Q: How does a small protein hold on to a surface where greasy side chains sit among acidic and polar ones? The target is a DUF1797 domain-containing protein from Planococcaceae, and the binder is an 83-residue minibinder.

Target: MKINHISDLLSTICQYNNVRITQTFTFENKDLIIARCVPNTTVLELTFLETSVVERYNTIEEAAVVIDLQLNQSKVI

Starting binder: MSKKERAEIKVEKLAKKYMKLFKKAVKAKSKRRAIRVLRTFLRALRALLIEEGLSDKDIGEFLYKQYDIFKDEAAKNGVLLAN

A: It has to cover the greasy groups without stranding charges away from water or a partner. Every structure and outcome here is computed, not measured. The starting binder, our initial running best, has no reliable placement on the target, so its contacts are unknown.

Q: I35V+N83V changes the binder's second helix and its tail. Is this mutant a stronger or weaker binder than the running best?

A: Weaker, by prediction, and still without a clear placement. Valine shortens one side chain and removes the other's amide, but no contacts show which matters.

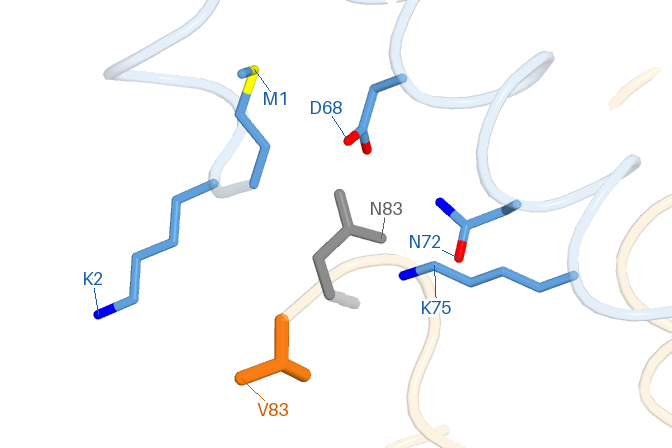
Binder edit N83V, old side chain gray and new orange, with target M1, K2, D68, N72 and K75 in blue. Each close-up shows one of several predicted models, with close polar atoms joined by dashes; the text counts only contacts that most of the models share.

Q: How's binding affected by L38M+Y67T, in the binder's second and third helices?

A: Negatively, the prediction says. No dependable pose emerges, so the flexible methionine and the lost aromatic ring can't be judged separately.

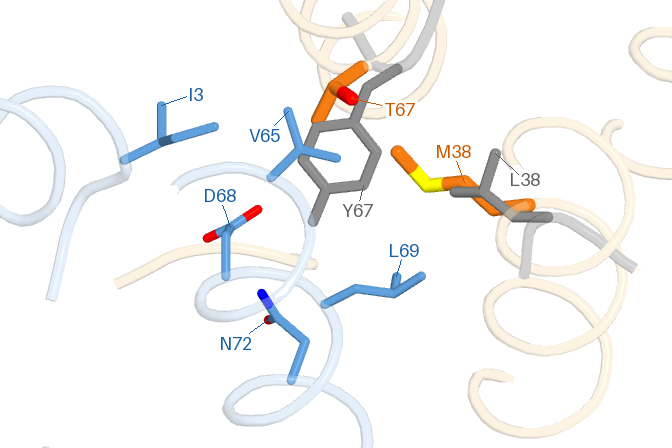
Binder edits L38M+Y67T with target I3, V65, D68, L69 and N72.

Q: Would Y67W alone tighten or loosen the grip on the target?

A: Loosen it, as modelled. Tryptophan is bulkier and lacks tyrosine's hydroxyl, but with the placement unresolved, the cause stays open.

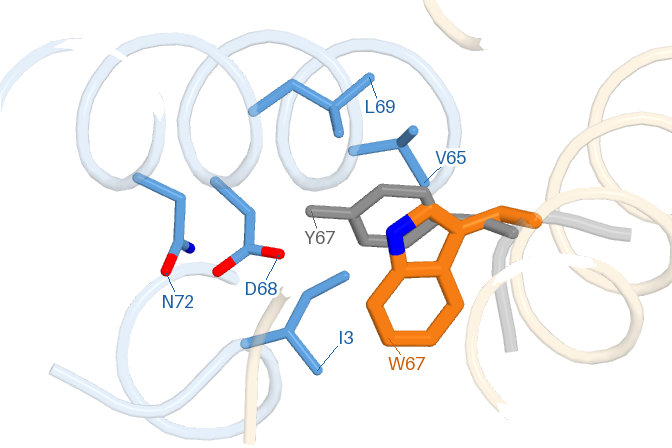
Binder edit Y67W with target I3, V65, D68, L69 and N72.

Q: Comment on whether K31Q+N83D, in the second helix and tail, favours or disfavours binding.

A: It is predicted to do neither, so the starting binder stays. This mutant does have a pose, with Q31 against target V76 and D83 grazing target M1, K2, N72 and K75, but those contacts bring no clear advantage.

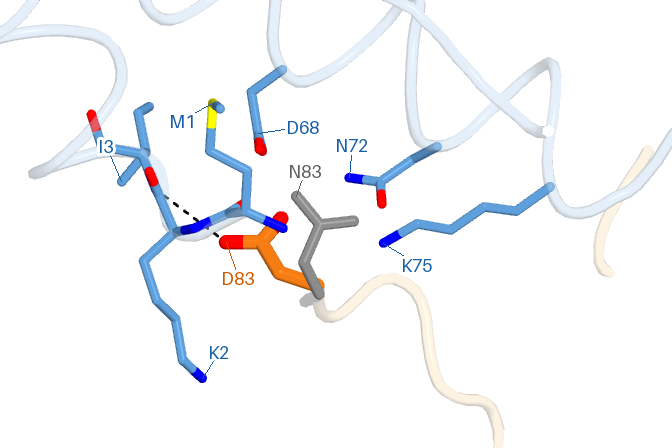
Binder edit N83D with target M1, K2, I3, D68, N72 and K75.

Q: State how R46L, in the second helix, alters the interaction with the target.

A: The predicted interaction is diminished, and the placement is uncertain. Losing a positive charge may be unhelpful against an acidic surface.

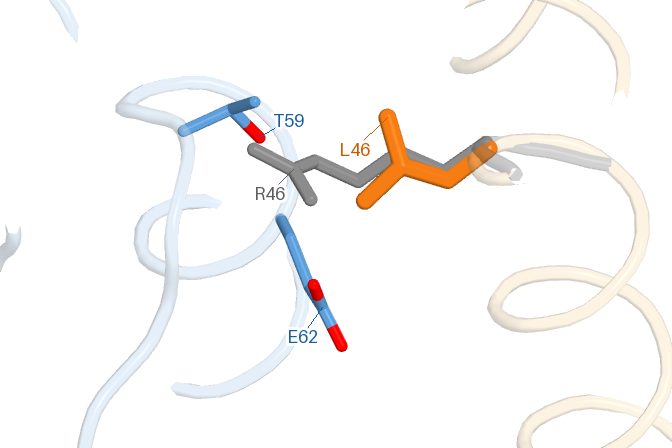
Binder edit R46L with target T59 and E62, the old binder laid onto the new pose.

Q: What's I35L, in that same helix, likely to do to binding?

A: Likely enhance it, according to the prediction, and this becomes the running best. The binder now has a defined pose, with L35 against target N72, Q73 and V76. Leucine branches farther from the backbone than isoleucine or valine, which may suit both the helix and this patch.

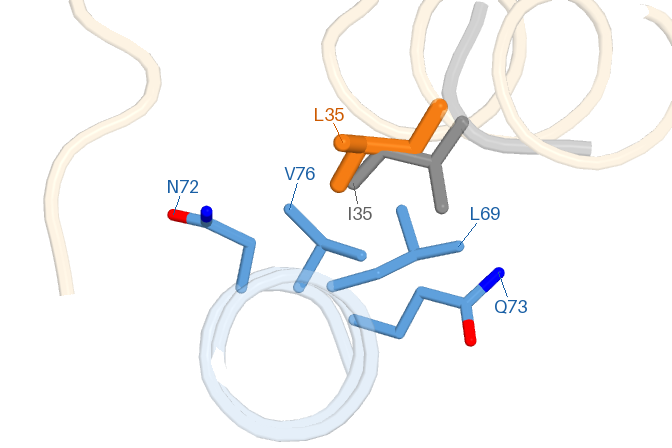
Binder edit I35L with target L69, N72, Q73 and V76.

Q: In that pose, binder R46 forms a salt bridge with target E62, while binder N83 hydrogen-bonds to target M1, D68 and K75. Is the R46V+N83Y mutant stronger or weaker than the running best?

A: Far weaker in the prediction, with no trustworthy pose left. Losing the charge pair or crowding the tail could each contribute.

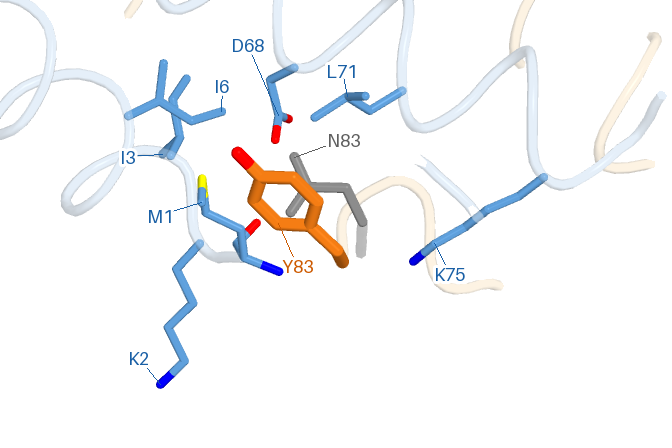
Binder edit N83Y, laid onto the earlier pose, with target M1, D68, L71 and K75.

Q: Binder R39 rests on target L69, and Y64, in the binder's third helix, on target I3, E61 and V65. How's binding affected by R39L+Y64M?

A: Very negatively, as computed, and the binder loses its defined placement. Methionine may be a poor substitute for a flat ring, though neither edit is isolated.

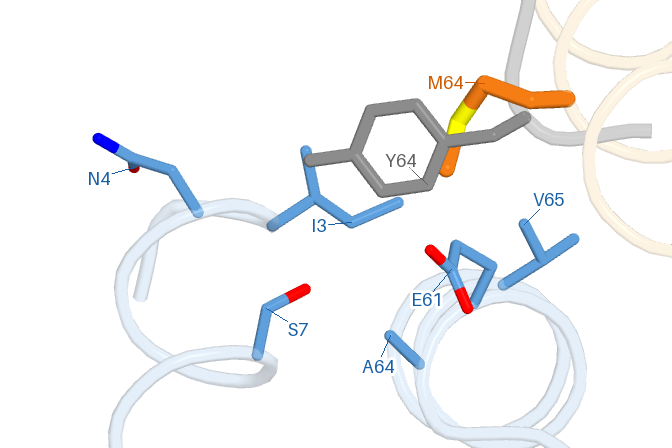
Binder edit Y64M with target I3, N4, S7, E61, A64 and V65.

Q: In the third helix, binder E61 has no lasting contact, and binder K71 pairs with target D68. Would E61L+K71V tighten or loosen the grip?

A: Tighten it, by prediction, so both edits join the running best. Binder L61 lies against target E61, which also gains a salt bridge from binder K57. V71 makes no steady contact, and some contacts elsewhere go, including binder L35's with target Q73. Removing an acid near another acid plausibly outweighs the lost charge pair, but the credit can't be divided.

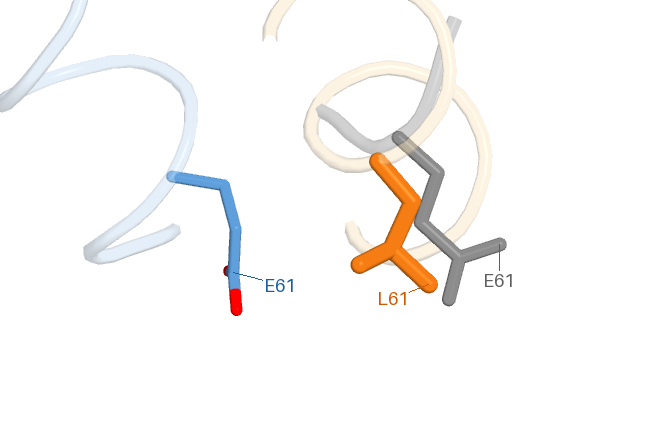
Binder edit E61L with the target's own E61.

Q: Binder R32, in the second helix, touches target V76. Binder Y64 now covers target I3, S7, E61, A64 and V65, hydrogen-bonding to S7 and the backbone of N4. Comment on whether R32N+Y64F favours or disfavours binding.

A: It disfavours predicted binding. F64 keeps the packing but loses the hydrogen bonds, and N32 has no stable partner. Either the missing hydroxyl or the shorter reach at 32 could be responsible.

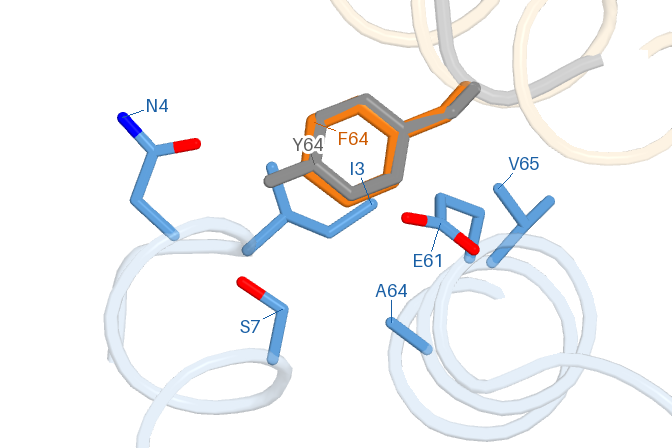
Binder edit Y64F with target I3, N4, S7, E61, A64 and V65.

Q: Binder Y67 sits on target I3, V65, D68 and L69 and hydrogen-bonds to D68 and N72. Binder N83 bonds to target M1 and D68. State how Y67N+N83V alters the interaction.

A: The modelled interaction is greatly diminished, and no reliable pose remains. Asparagine probably can't cover the ring's greasy footprint, and valine has no polar side chain to offer.

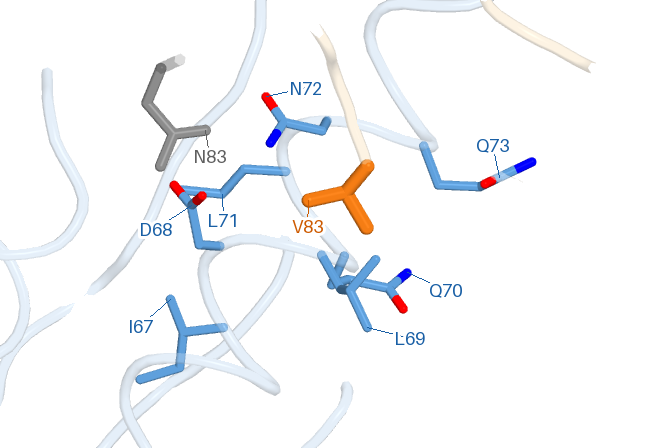
Binder edit N83V, laid onto the earlier pose, with target I67 through Q73.

Q: With binder R32 on target V76 and binder Y67 in that same mixed patch, what's R32F+Y67V likely to do to binding?

A: Likely diminish it sharply, as the prediction has it. The placement again becomes uncertain. Valine offers neither ring nor hydroxyl, which fits the other losses at 67, although R32F may contribute.

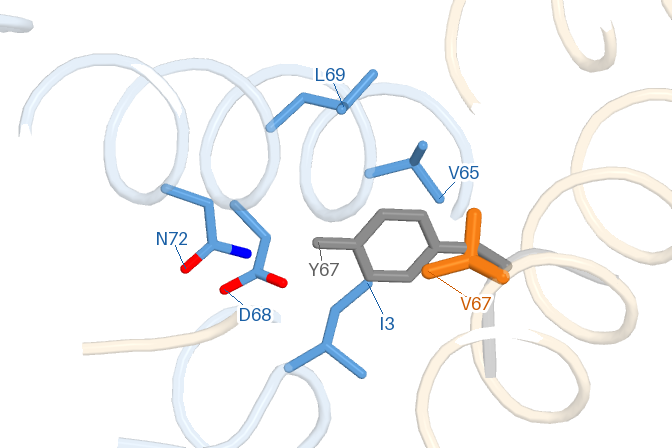
Binder edit Y67V, laid onto the earlier pose, with target I3, V65, D68, L69 and N72.

Q: Y64L replaces only the tyrosine that bonds to target N4 and S7. Is this mutant stronger or weaker than the running best?

A: Weaker, as predicted. L64 still meets target I3, E61 and V65, but loses S7, A64 and the hydrogen bonds. Binder L35 regains target Q73, while the tail sheds contacts. Greasy bulk alone seems not to replace tyrosine's reach and polar tip.

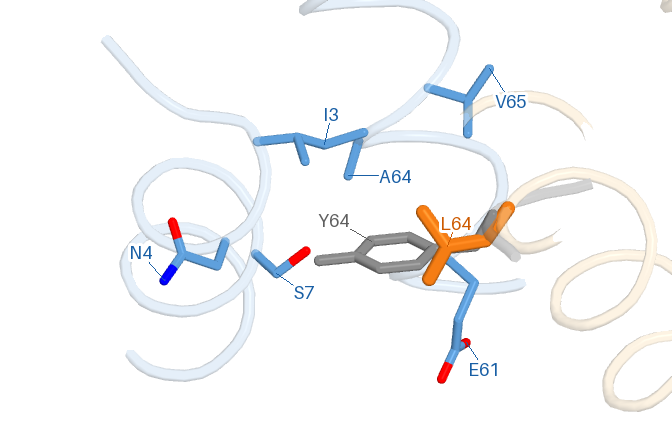
Binder edit Y64L with target I3, N4, S7, E61, A64 and V65.

Q: Binder K57, in the third helix, forms a salt bridge with target E61, which binder Y64 also touches. How's binding affected by K57S+Y64L?

A: Very negatively, by prediction. S57 only brushes target T59, and L64 keeps just target I3 and V65. The drop exceeds that of Y64L alone, suggesting the salt bridge matters, at least once the tyrosine is gone.

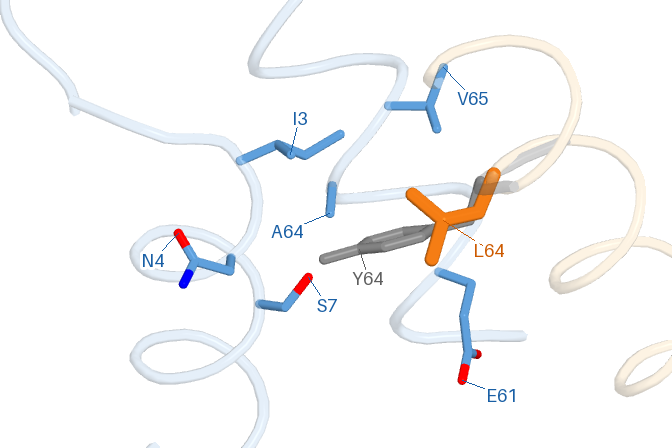
Binder edit Y64L, from K57S+Y64L, with target I3, N4, S7, E61, A64 and V65.

Q: Also in the third helix, binder L63 leans on target E62, while V71 has no steady partner. Would L63M+V71L tighten or loosen the grip?

A: Tighten it, as computed, and both edits are carried forward. M63 only skims target E62, and L71 makes no lasting contact. Elsewhere, binder R43 gains a salt bridge to target E55, and binder R46 and L35 meet target Y57 and Q73 respectively, while some packing on target V76, E62 and E61 goes. The benefit may be indirect, through a shift in how the helices sit.

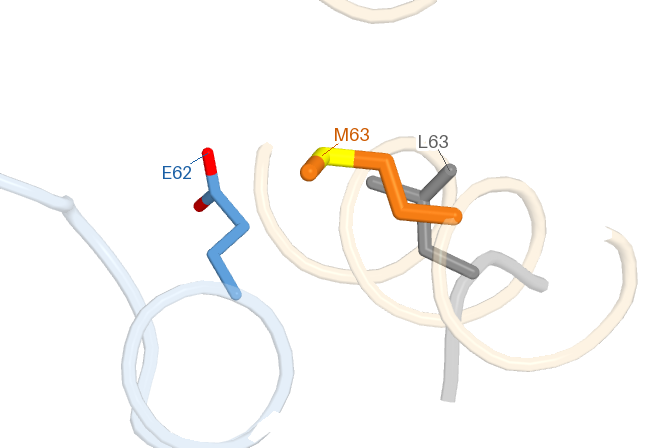
Binder edit L63M with target E62.

Q: Binder R39, in the second helix, lies on target L69 and hydrogen-bonds to target Q70 and Q73. Comment on whether R39W favours or disfavours binding.

A: It favours binding in the prediction and joins the running best. W39 gives up those hydrogen bonds but covers target V66 as well as L69. Burying that greasy patch under a broad ring is probably worth more than polar bonds that compete with water.

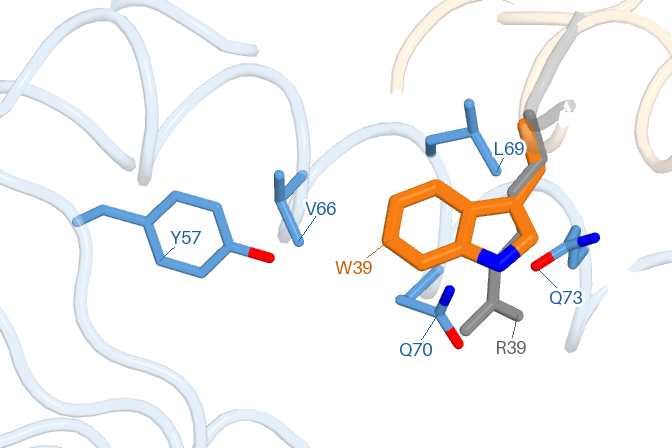
Binder edit R39W with target Y57, V66, L69, Q70 and Q73.

Q: Binder E5, in the first helix, has no regular contact, and A82, in the tail, grazes target N72. State how E5K+A82S alters the interaction.

A: It leaves the predicted interaction about unaltered, so neither edit is kept. K5 finds no partner and S82 still only grazes N72. The backbone of binder L81 gains a hydrogen bond to that target residue, but both edited positions seem peripheral.

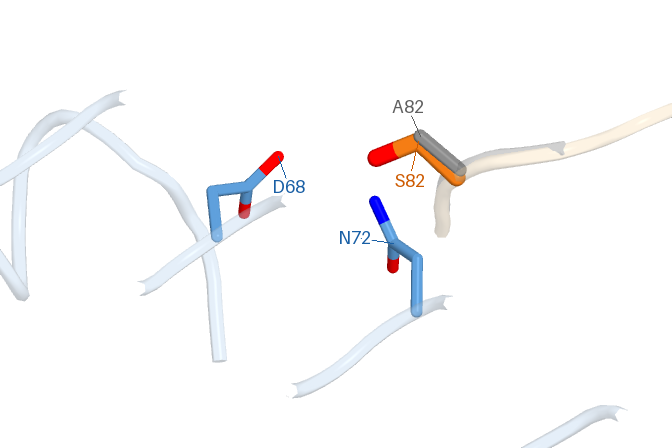
Binder edit A82S with target D68 and N72.

Q: In the second helix, binder V37 has no steady contact, and L42 lightly touches target V65 and L69. What's V37I+L42V likely to do to binding?

A: Likely nothing, as modelled, and the running best stays. I37 remains uninvolved, V42 settles against target V65 and L69, and binder W39 reaches target Q73. Binder Y67 loses its bond to the backbone of target L69, so gains and losses may cancel.

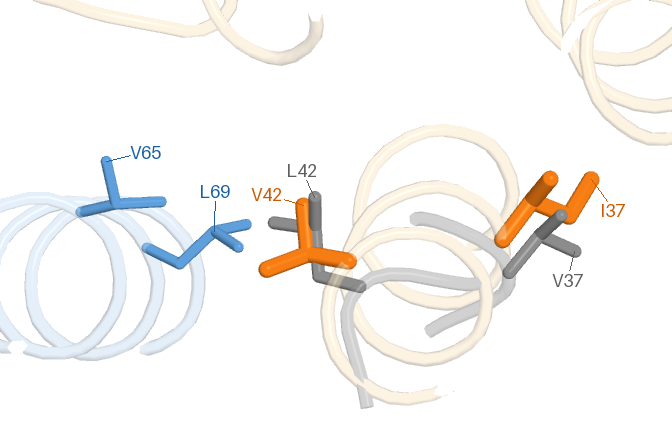
Binder edits V37I+L42V with target V65 and L69.

Q: Which design is best overall?

A: The one carrying I35L+R39W+E61L+L63M+K71L. It has a confidently modelled interface and is predicted to bind far better than the start.

Its sequence: MSKKERAEIKVEKLAKKYMKLFKKAVKAKSKRRALRVLWTFLRALRALLIEEGLSDKDIGLFMYKQYDIFLDEAAKNGVLLAN

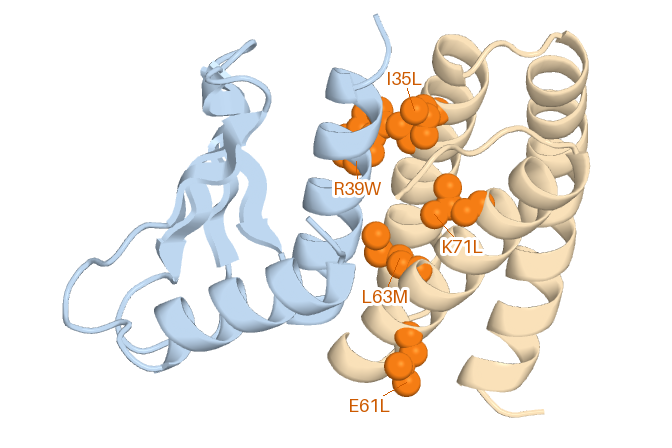
The whole final complex, target pale blue and binder pale orange, with side chains that differ from the start as orange spheres.

Q: What does this target want from a binder?

A: The predictions favour aromatic cover for target I3, V65, V66 and L69, supplied by binder W39, Y64 and Y67, with L35 and L38 alongside. Tyrosine at 67 also hydrogen-bonds to target D68, N72 and the L69 backbone. Tyrosine is favoured at 64 too, though in the final complex it contributes packing without its earlier hydrogen bonds.

Around that centre, they favour positive side chains facing acids, with binder R43 at target E55 and binder R46 at target E62. Uncharged, greasy residues suit binder positions 61, 63 and 71, though that evidence comes from paired edits. They argue against replacing either tyrosine or removing the charge at binder 46 or 57, and they give no reason to change binder N83.